Target, an HNH endonuclease from Skunavirus: MFKIYKEKYVVYDNGDVYIIGTKEVRKLKPWVTNSDYKQVNINRKSEYLHRVIIEAFRGKSDMQVDHIDGNKNNNTLKNLQYLTQQENTAKSIGYKVEYDGKVYNSMAALARELGMSAAGVRKQFQRSGFLRGKEIIKK

Starting binder, a nanobody: QLQLVESGGGLVQAGGSMRLSCAASRNVVNHVVGWHRQAPGKQRELVAKIGGTDTFLADSVKGRFTISRDNTKNTVYLQMNSLKVEDTAVYYCAAHDGPREIYYWGQGTQVTVSS

Computed backbone of the complex, before any changes:
Amino acid sequence: MFKIYKEKYVVYDNGDVYIIGTKEVRKLKPWVTNSDYKQVNINRKSEYLHRVIIEAFRGKSDMQVDHIDGNKNNNTLKNLQYLTQQENTAKSIGYKVEYDGKVYNSMAALARELGMSAAGVRKQFQRSGFLRGKEIIKK
Amino acid sequence: QLQLVESGGGLVQAGGSMRLSCAASRNVVNHVVGWHRQAPGKQRELVAKIGGTDTFLADSVKGRFTISRDNTKNTVYLQMNSLKVEDTAVYYCAAHDGPREIYYWGQGTQVTVSS
Repeated sequence: MFKIYKEKYVVYDNGDVYIIGTKEVRKLKPWVTNSDYKQVNINRKSEYLHRVIIEAFRGKSDMQVDHIDGNKNNNTLKNLQYLTQQENTAKSIGYKVEYDGKVYNSMAALARELGMSAAGVRKQFQRSGFLRGKEIIKK
Repeated sequence: QLQLVESGGGLVQAGGSMRLSCAASRNVVNHVVGWHRQAPGKQRELVAKIGGTDTFLADSVKGRFTISRDNTKNTVYLQMNSLKVEDTAVYYCAAHDGPREIYYWGQGTQVTVSS
């Protein structure tokens, strides 16, 4: 699956990006920055590859982009999602949790699903390990 | 190889309409197919392209031209409305798929818009 991006680029859901000029078709070669994220040049500006991929398929958003498996080198569309800063921070310092038969990327993700504050869910977890009578299991 | 054949060009009065066709020798579902044009003494420029459900139109033709595809006929169309003298050019069909990194070009069809 592919999308046309900013006129002269073609973005594939496997994370590949091609530049399409009048005389050339060329695969872009990403580089890795000091933050371990991959970047490419789009219209002479450095852009994060994960941002290019997710925007091409799911539209532009002010939300942060999360690598679901935690691997910054895996920029396949299936491995990318939009998250709030709060969710992304909790994921990078936390762990996955299982609750009521479902696995969540973080305590904050669980809290959002339940319509609760992340701080309240964390406090309850640290106090008892249970929420609403069901166990929260650290993965 | 992929072969592309343009048709539908000719002479038209300003304000008129014309439809160009680009017939491909095989399925182009996985390709980006585009229309380029070259006026006398000018460089070839992109007019429109289509890939999957995505389309792009150059600013100079937005609101006047549309691009569409019929996958059952392996054909891409450029519908040109409200034609202007400055639209006079040879129009070329081009196609590529990214992984092959190969551009395929048609022979071109002349469009002449008279005042």

The site consists mainly of target strands carrying F2, K3, I4, V10, Y12, Y18, I20, V25 and R26, with loops around E7 and G21. It mixes hydrophobic side chains with charges and exposed backbone. The binder's CDR1 lies by target F2, CDR2 by K3, I4 and E7, and CDR3 across the region from Y12 to R26. Numbering is sequential along each chain and follows no antibody scheme.

All structures and binding outcomes here are computed rather than measured. Each mutant is built on the best design so far, the incumbent, and compared with it.

## Mutant 1: V29→E and P99→R

Binder V29 in CDR1 grazes target F2, and P99 in CDR3 rests on target Y12. In summary, the pair is a predicted setback, and the starting design stays. The mutant has no reliable pose, so neither new charge can be singled out.

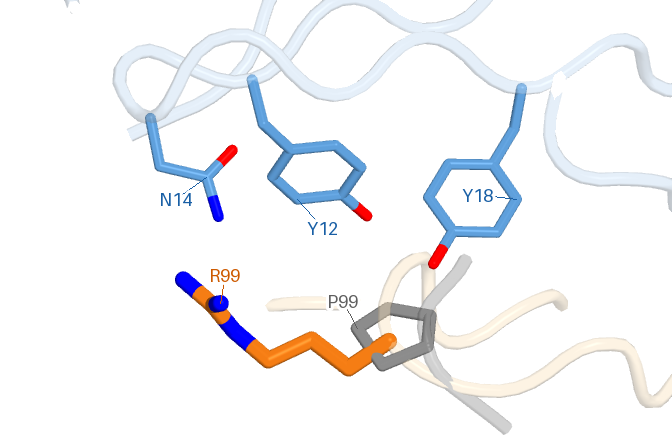
P99→R near target Y12, N14 and Y18, with the old side chain gray, the new one orange and target residues blue. In every panel, a dashed line is a polar contact in that particular model; some don't hold up in repeat predictions, and the text doesn't count them.

## Mutant 2: H31→M

H31 in CDR1 only brushes target F2. Introducing methionine leaves predicted affinity about the same, and it is not kept. M31 makes equally faint contact, which probably explains the indifference.

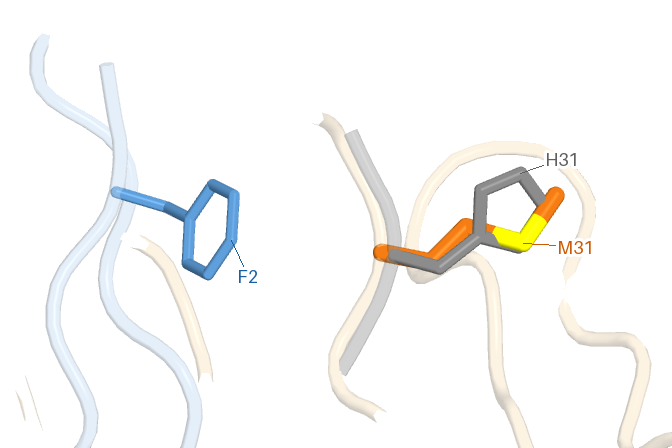
H31→M beside target F2.

## Mutant 3: D54→Y

D54 in CDR2 lies against target K3 and I4, forming a salt bridge with the first and a hydrogen bond to the backbone of the second. Carrying tyrosine, the binder is expected to attach far less firmly. No dependable pose emerges, plausibly because a bulky, neutral ring cannot reproduce those polar links.

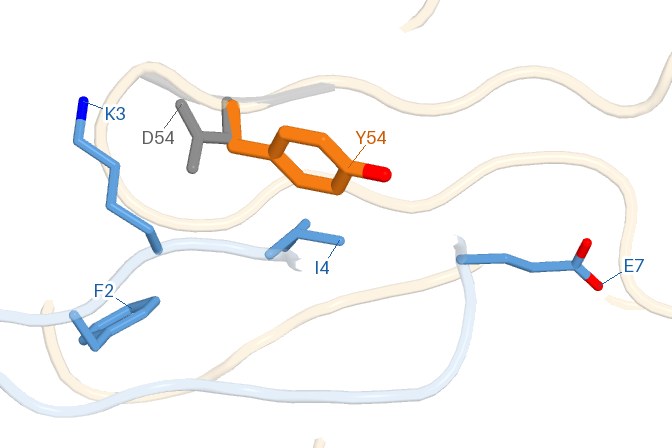
D54→Y laid onto the incumbent's pose, with target F2, K3, I4 and E7.

## Mutant 4: N30→S

Consider N30→S in CDR1, where the asparagine just reaches target F2. It tends to leave predicted binding alone, so the incumbent stands. S30 skims target F2 and Y12, and binder P99 picks up target Y18, apparently to little effect.

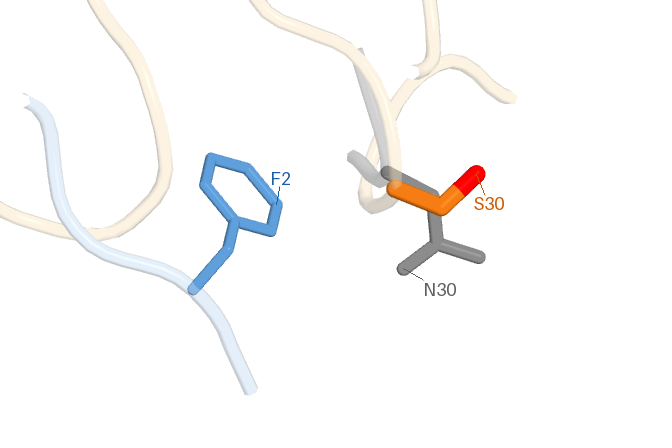
N30→S beside target F2.

## Mutant 5: Y103→D

Y103 in CDR3 lies along the target from I20 to V25 and hydrogen-bonds to the backbone of G21. For predicted binding, aspartate is strongly detrimental. The mutant cannot be placed with confidence. A short acid may fail to reach the loop, and it cannot donate a hydrogen bond to a backbone carbonyl.

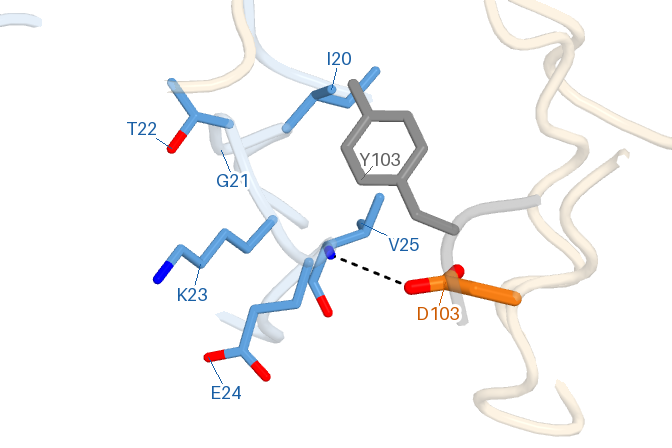
Y103→D against target residues I20 through V25.

## Mutant 6: G51→V and P99→Y

G51 in CDR2 makes marginal contact with target F2 and I4, while binder P99 sits on target Y12. The computed verdict is a large setback. Either larger side chain might crowd the interface, but the pose is too uncertain to tell.

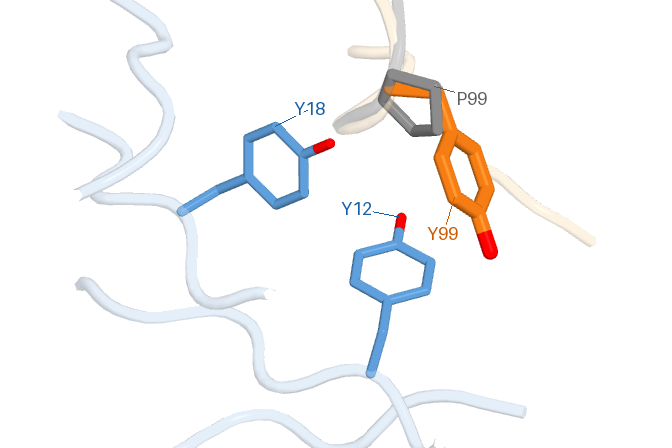
P99→Y laid onto the incumbent's pose, with target Y12 and Y18.

## Mutant 7: V32→M

V32 in CDR1 nestles against target F2 and V10. Introducing methionine sharply decreases predicted affinity and leaves no trustworthy pose. Both residues are hydrophobic, so the likely problem is fitting a longer chain into a space suited to valine.

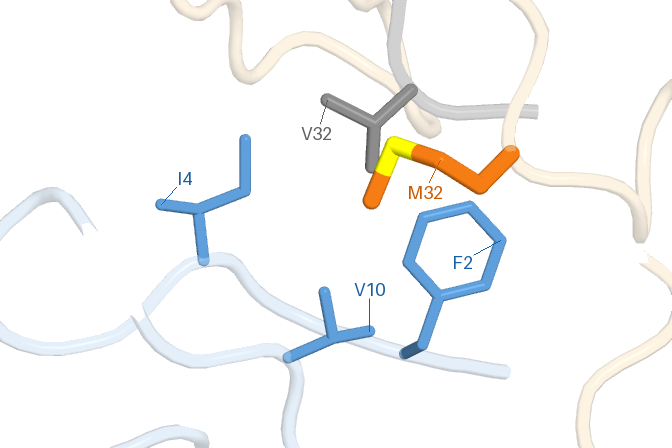
V32→M among target F2, I4 and V10.

## Mutant 8: D54→P and E101→D

Binder D54 holds target K3 and the I4 backbone, while E101 in CDR3 lies against target Y18, V25 and R26. With both substitutions, the binder is predicted to hold far less firmly, and its placement is unresolved. Proline removes a charge and aspartate shortens a side chain, so both loops may lose their grip.

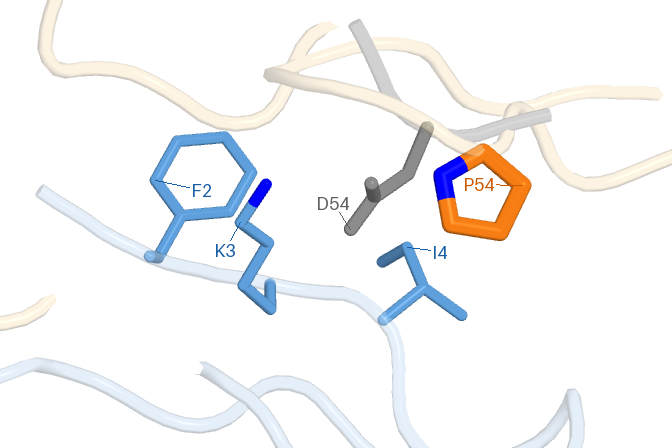
D54→P beside target F2, K3 and I4.

## Mutant 9: F56→V

Take F56→V in CDR2, where the ring leans on target E7. The substitution improves predicted binding, and this mutant becomes the incumbent. V56 touches target I4 as well as E7, and binder V32 also gains I4. The smaller, branched side chain may let the binder settle closer to this strand.

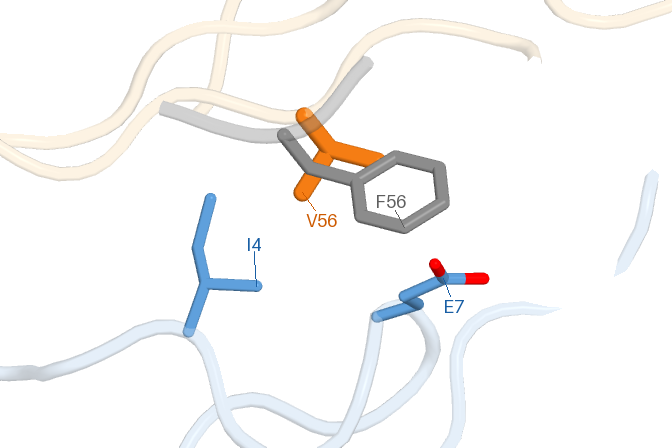
F56→V with target I4 and E7.

## Mutant 10: D54→E

In the new incumbent, D54 still pairs with target K3 and bonds to the I4 backbone. Glutamate is detrimental to modelled binding and is dropped. E54 keeps the salt bridge but loses the hydrogen bond and packing with I4. Charge alone seems insufficient, and aspartate's shorter reach probably serves both partners at once.

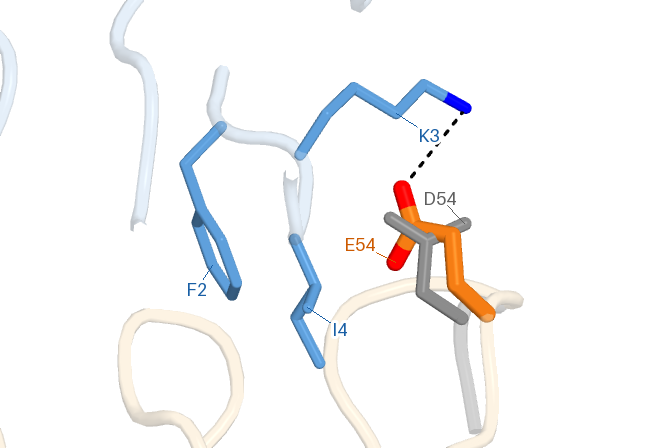
D54→E beside target F2, K3 and I4.

## Mutant 11: H31→L and V32→A

In CDR1, H31 grazes target F2, and V32 presses against target F2 and I4. In sum, the prediction is a large setback, with no credible pose. Lost packing at position 32 is the likelier cause, since position 31 tolerates methionine, but the two substitutions are not separated.

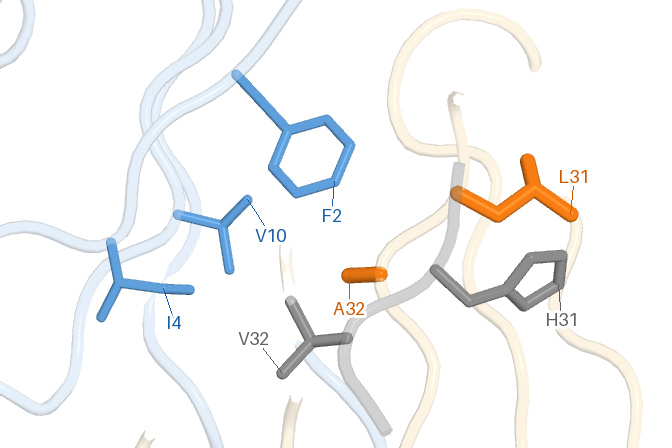
V32→A and H31→L near target F2, I4 and V10.

## Mutant 12: P99→V

Binder P99 rests on the ring of target Y12. Introducing valine greatly lowers predicted affinity, and the binding mode becomes uncertain. Proline may both shape CDR3 and fit against the aromatic face, which would agree with the losses in the pairs containing arginine or tyrosine here.

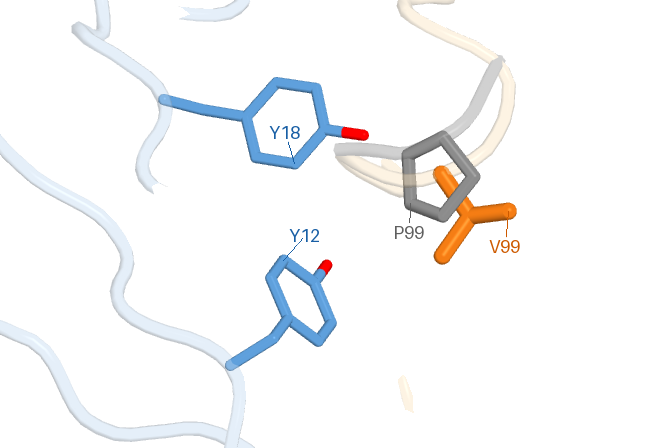
P99→V with target Y12 and Y18.

## Mutant 13: G51→P and T53→Q

In CDR2, G51 lightly touches target F2 and I4, and T53 just reaches target K3. Carrying both substitutions, the binder is expected to attach much less firmly, and no clear pose results. Such faint contacts do not explain the loss. The loop may need glycine's small size or flexibility, though G51 is never changed alone.

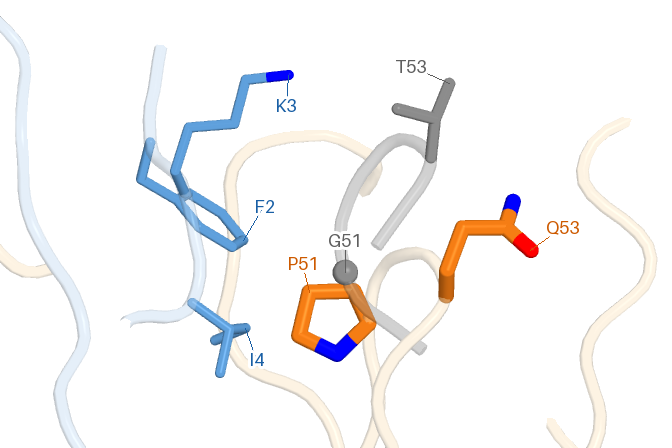
G51→P and T53→Q near target F2, K3 and I4.

## Mutant 14: G98→P and Y103→K

Consider two CDR3 positions: the G98 backbone hydrogen-bonds to target Y12, and Y103 covers much of target I20 to V25 while bonding to the G21 backbone. Together the substitutions improve predicted binding, and both join V56 in the incumbent.

P98 lies against target V10, Y12, Y18 and V25 in place of the glycine's hydrogen bond. K103 gives up the tyrosine's packing and bonds to the backbone of target T22, while binder V32 trades target I4 for I20. Proline plausibly fills a hydrophobic patch and stiffens the loop, and lysine, unlike aspartate, offers a long hydrogen-bond donor. Neither can be credited alone.

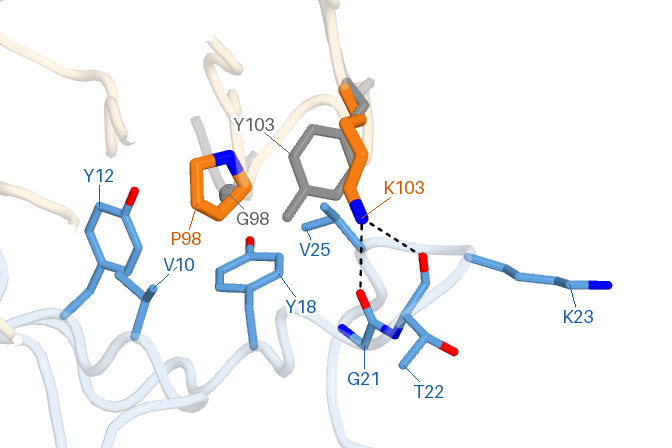
Y103→K and G98→P with target V10, Y12, Y18, G21, T22, K23 and V25.

## Mutant 15: H96→V

H96 in CDR3 sits against target I20 and V25. For predicted binding, valine is beneficial, and it is carried forward. V96 has the same partners, while binder P98 loses target V25, so added contacts do not explain the gain. A nonpolar side chain probably suits these aliphatic neighbours better than a polar ring does.

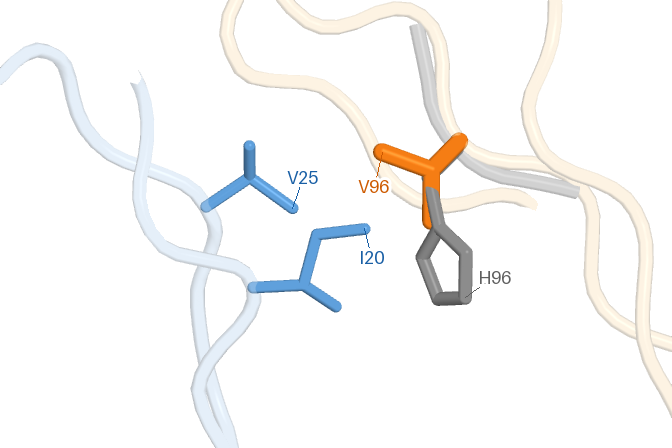
H96→V against target I20 and V25.

## Mutant 16: E101→D

Binder E101 stretches along target Y18, V25 and R26 and now hydrogen-bonds to the K27 backbone. The computed result for aspartate is a setback, so glutamate stays. D101 retains only a glancing contact with target V25, although binder P98 regains V25 and binder P99 gains target Y18. With the charge unchanged, lost reach is the likely cause.

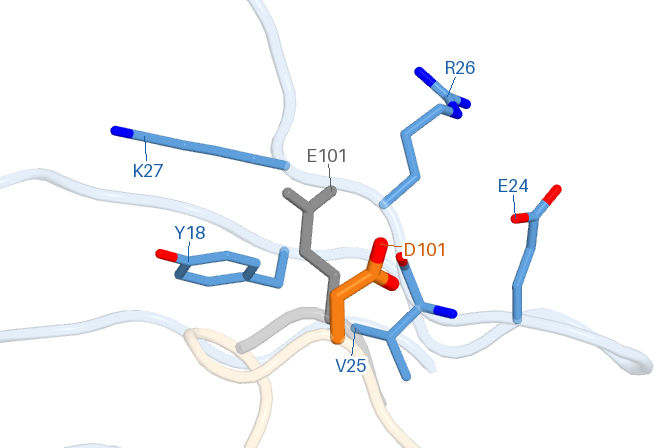
E101→D near target Y18, E24, V25, R26 and K27.

## The resulting design and the target's preferences

The best design overall carries F56→V, H96→V, G98→P and Y103→K. It is predicted to bind far better than the start, with a confidently modelled interface in which K103 bonds to the backbone of target G21.

Its sequence: QLQLVESGGGLVQAGGSMRLSCAASRNVVNHVVGWHRQAPGKQRELVAKIGGTDTVLADSVKGRFTISRDNTKNTVYLQMNSLKVEDTAVYYCAAVDPPREIKYWGQGTQVTVSS

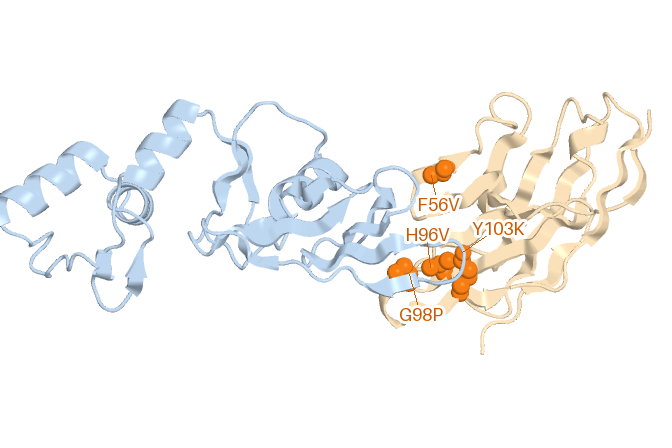
The whole final complex, with the target pale blue, the binder pale orange and side chains that differ from the start as orange spheres.

The predictions favor compact nonpolar side chains over the target's hydrophobic strands: binder V32 on target F2 and I20, V56 on I4, V96 on I20 and V25, and prolines 98 and 99 around Y12. They also favor polar anchors of a particular length. Binder position 54 needs a short acid for target K3 and the I4 backbone, and position 101 a longer one to reach the K27 backbone. Position 103 appears to want a long hydrogen-bond donor for the target's G21 loop, though lysine is tested only alongside P98.

They argue against swapping aspartate and glutamate at binder positions 54 and 101, putting aspartate at 103, resizing V32 or replacing P99, and, less certainly, against replacing G51. The single substitutions at peripheral positions 30 and 31 make little predicted difference, so shape and reach at the main contacts deserve the attention.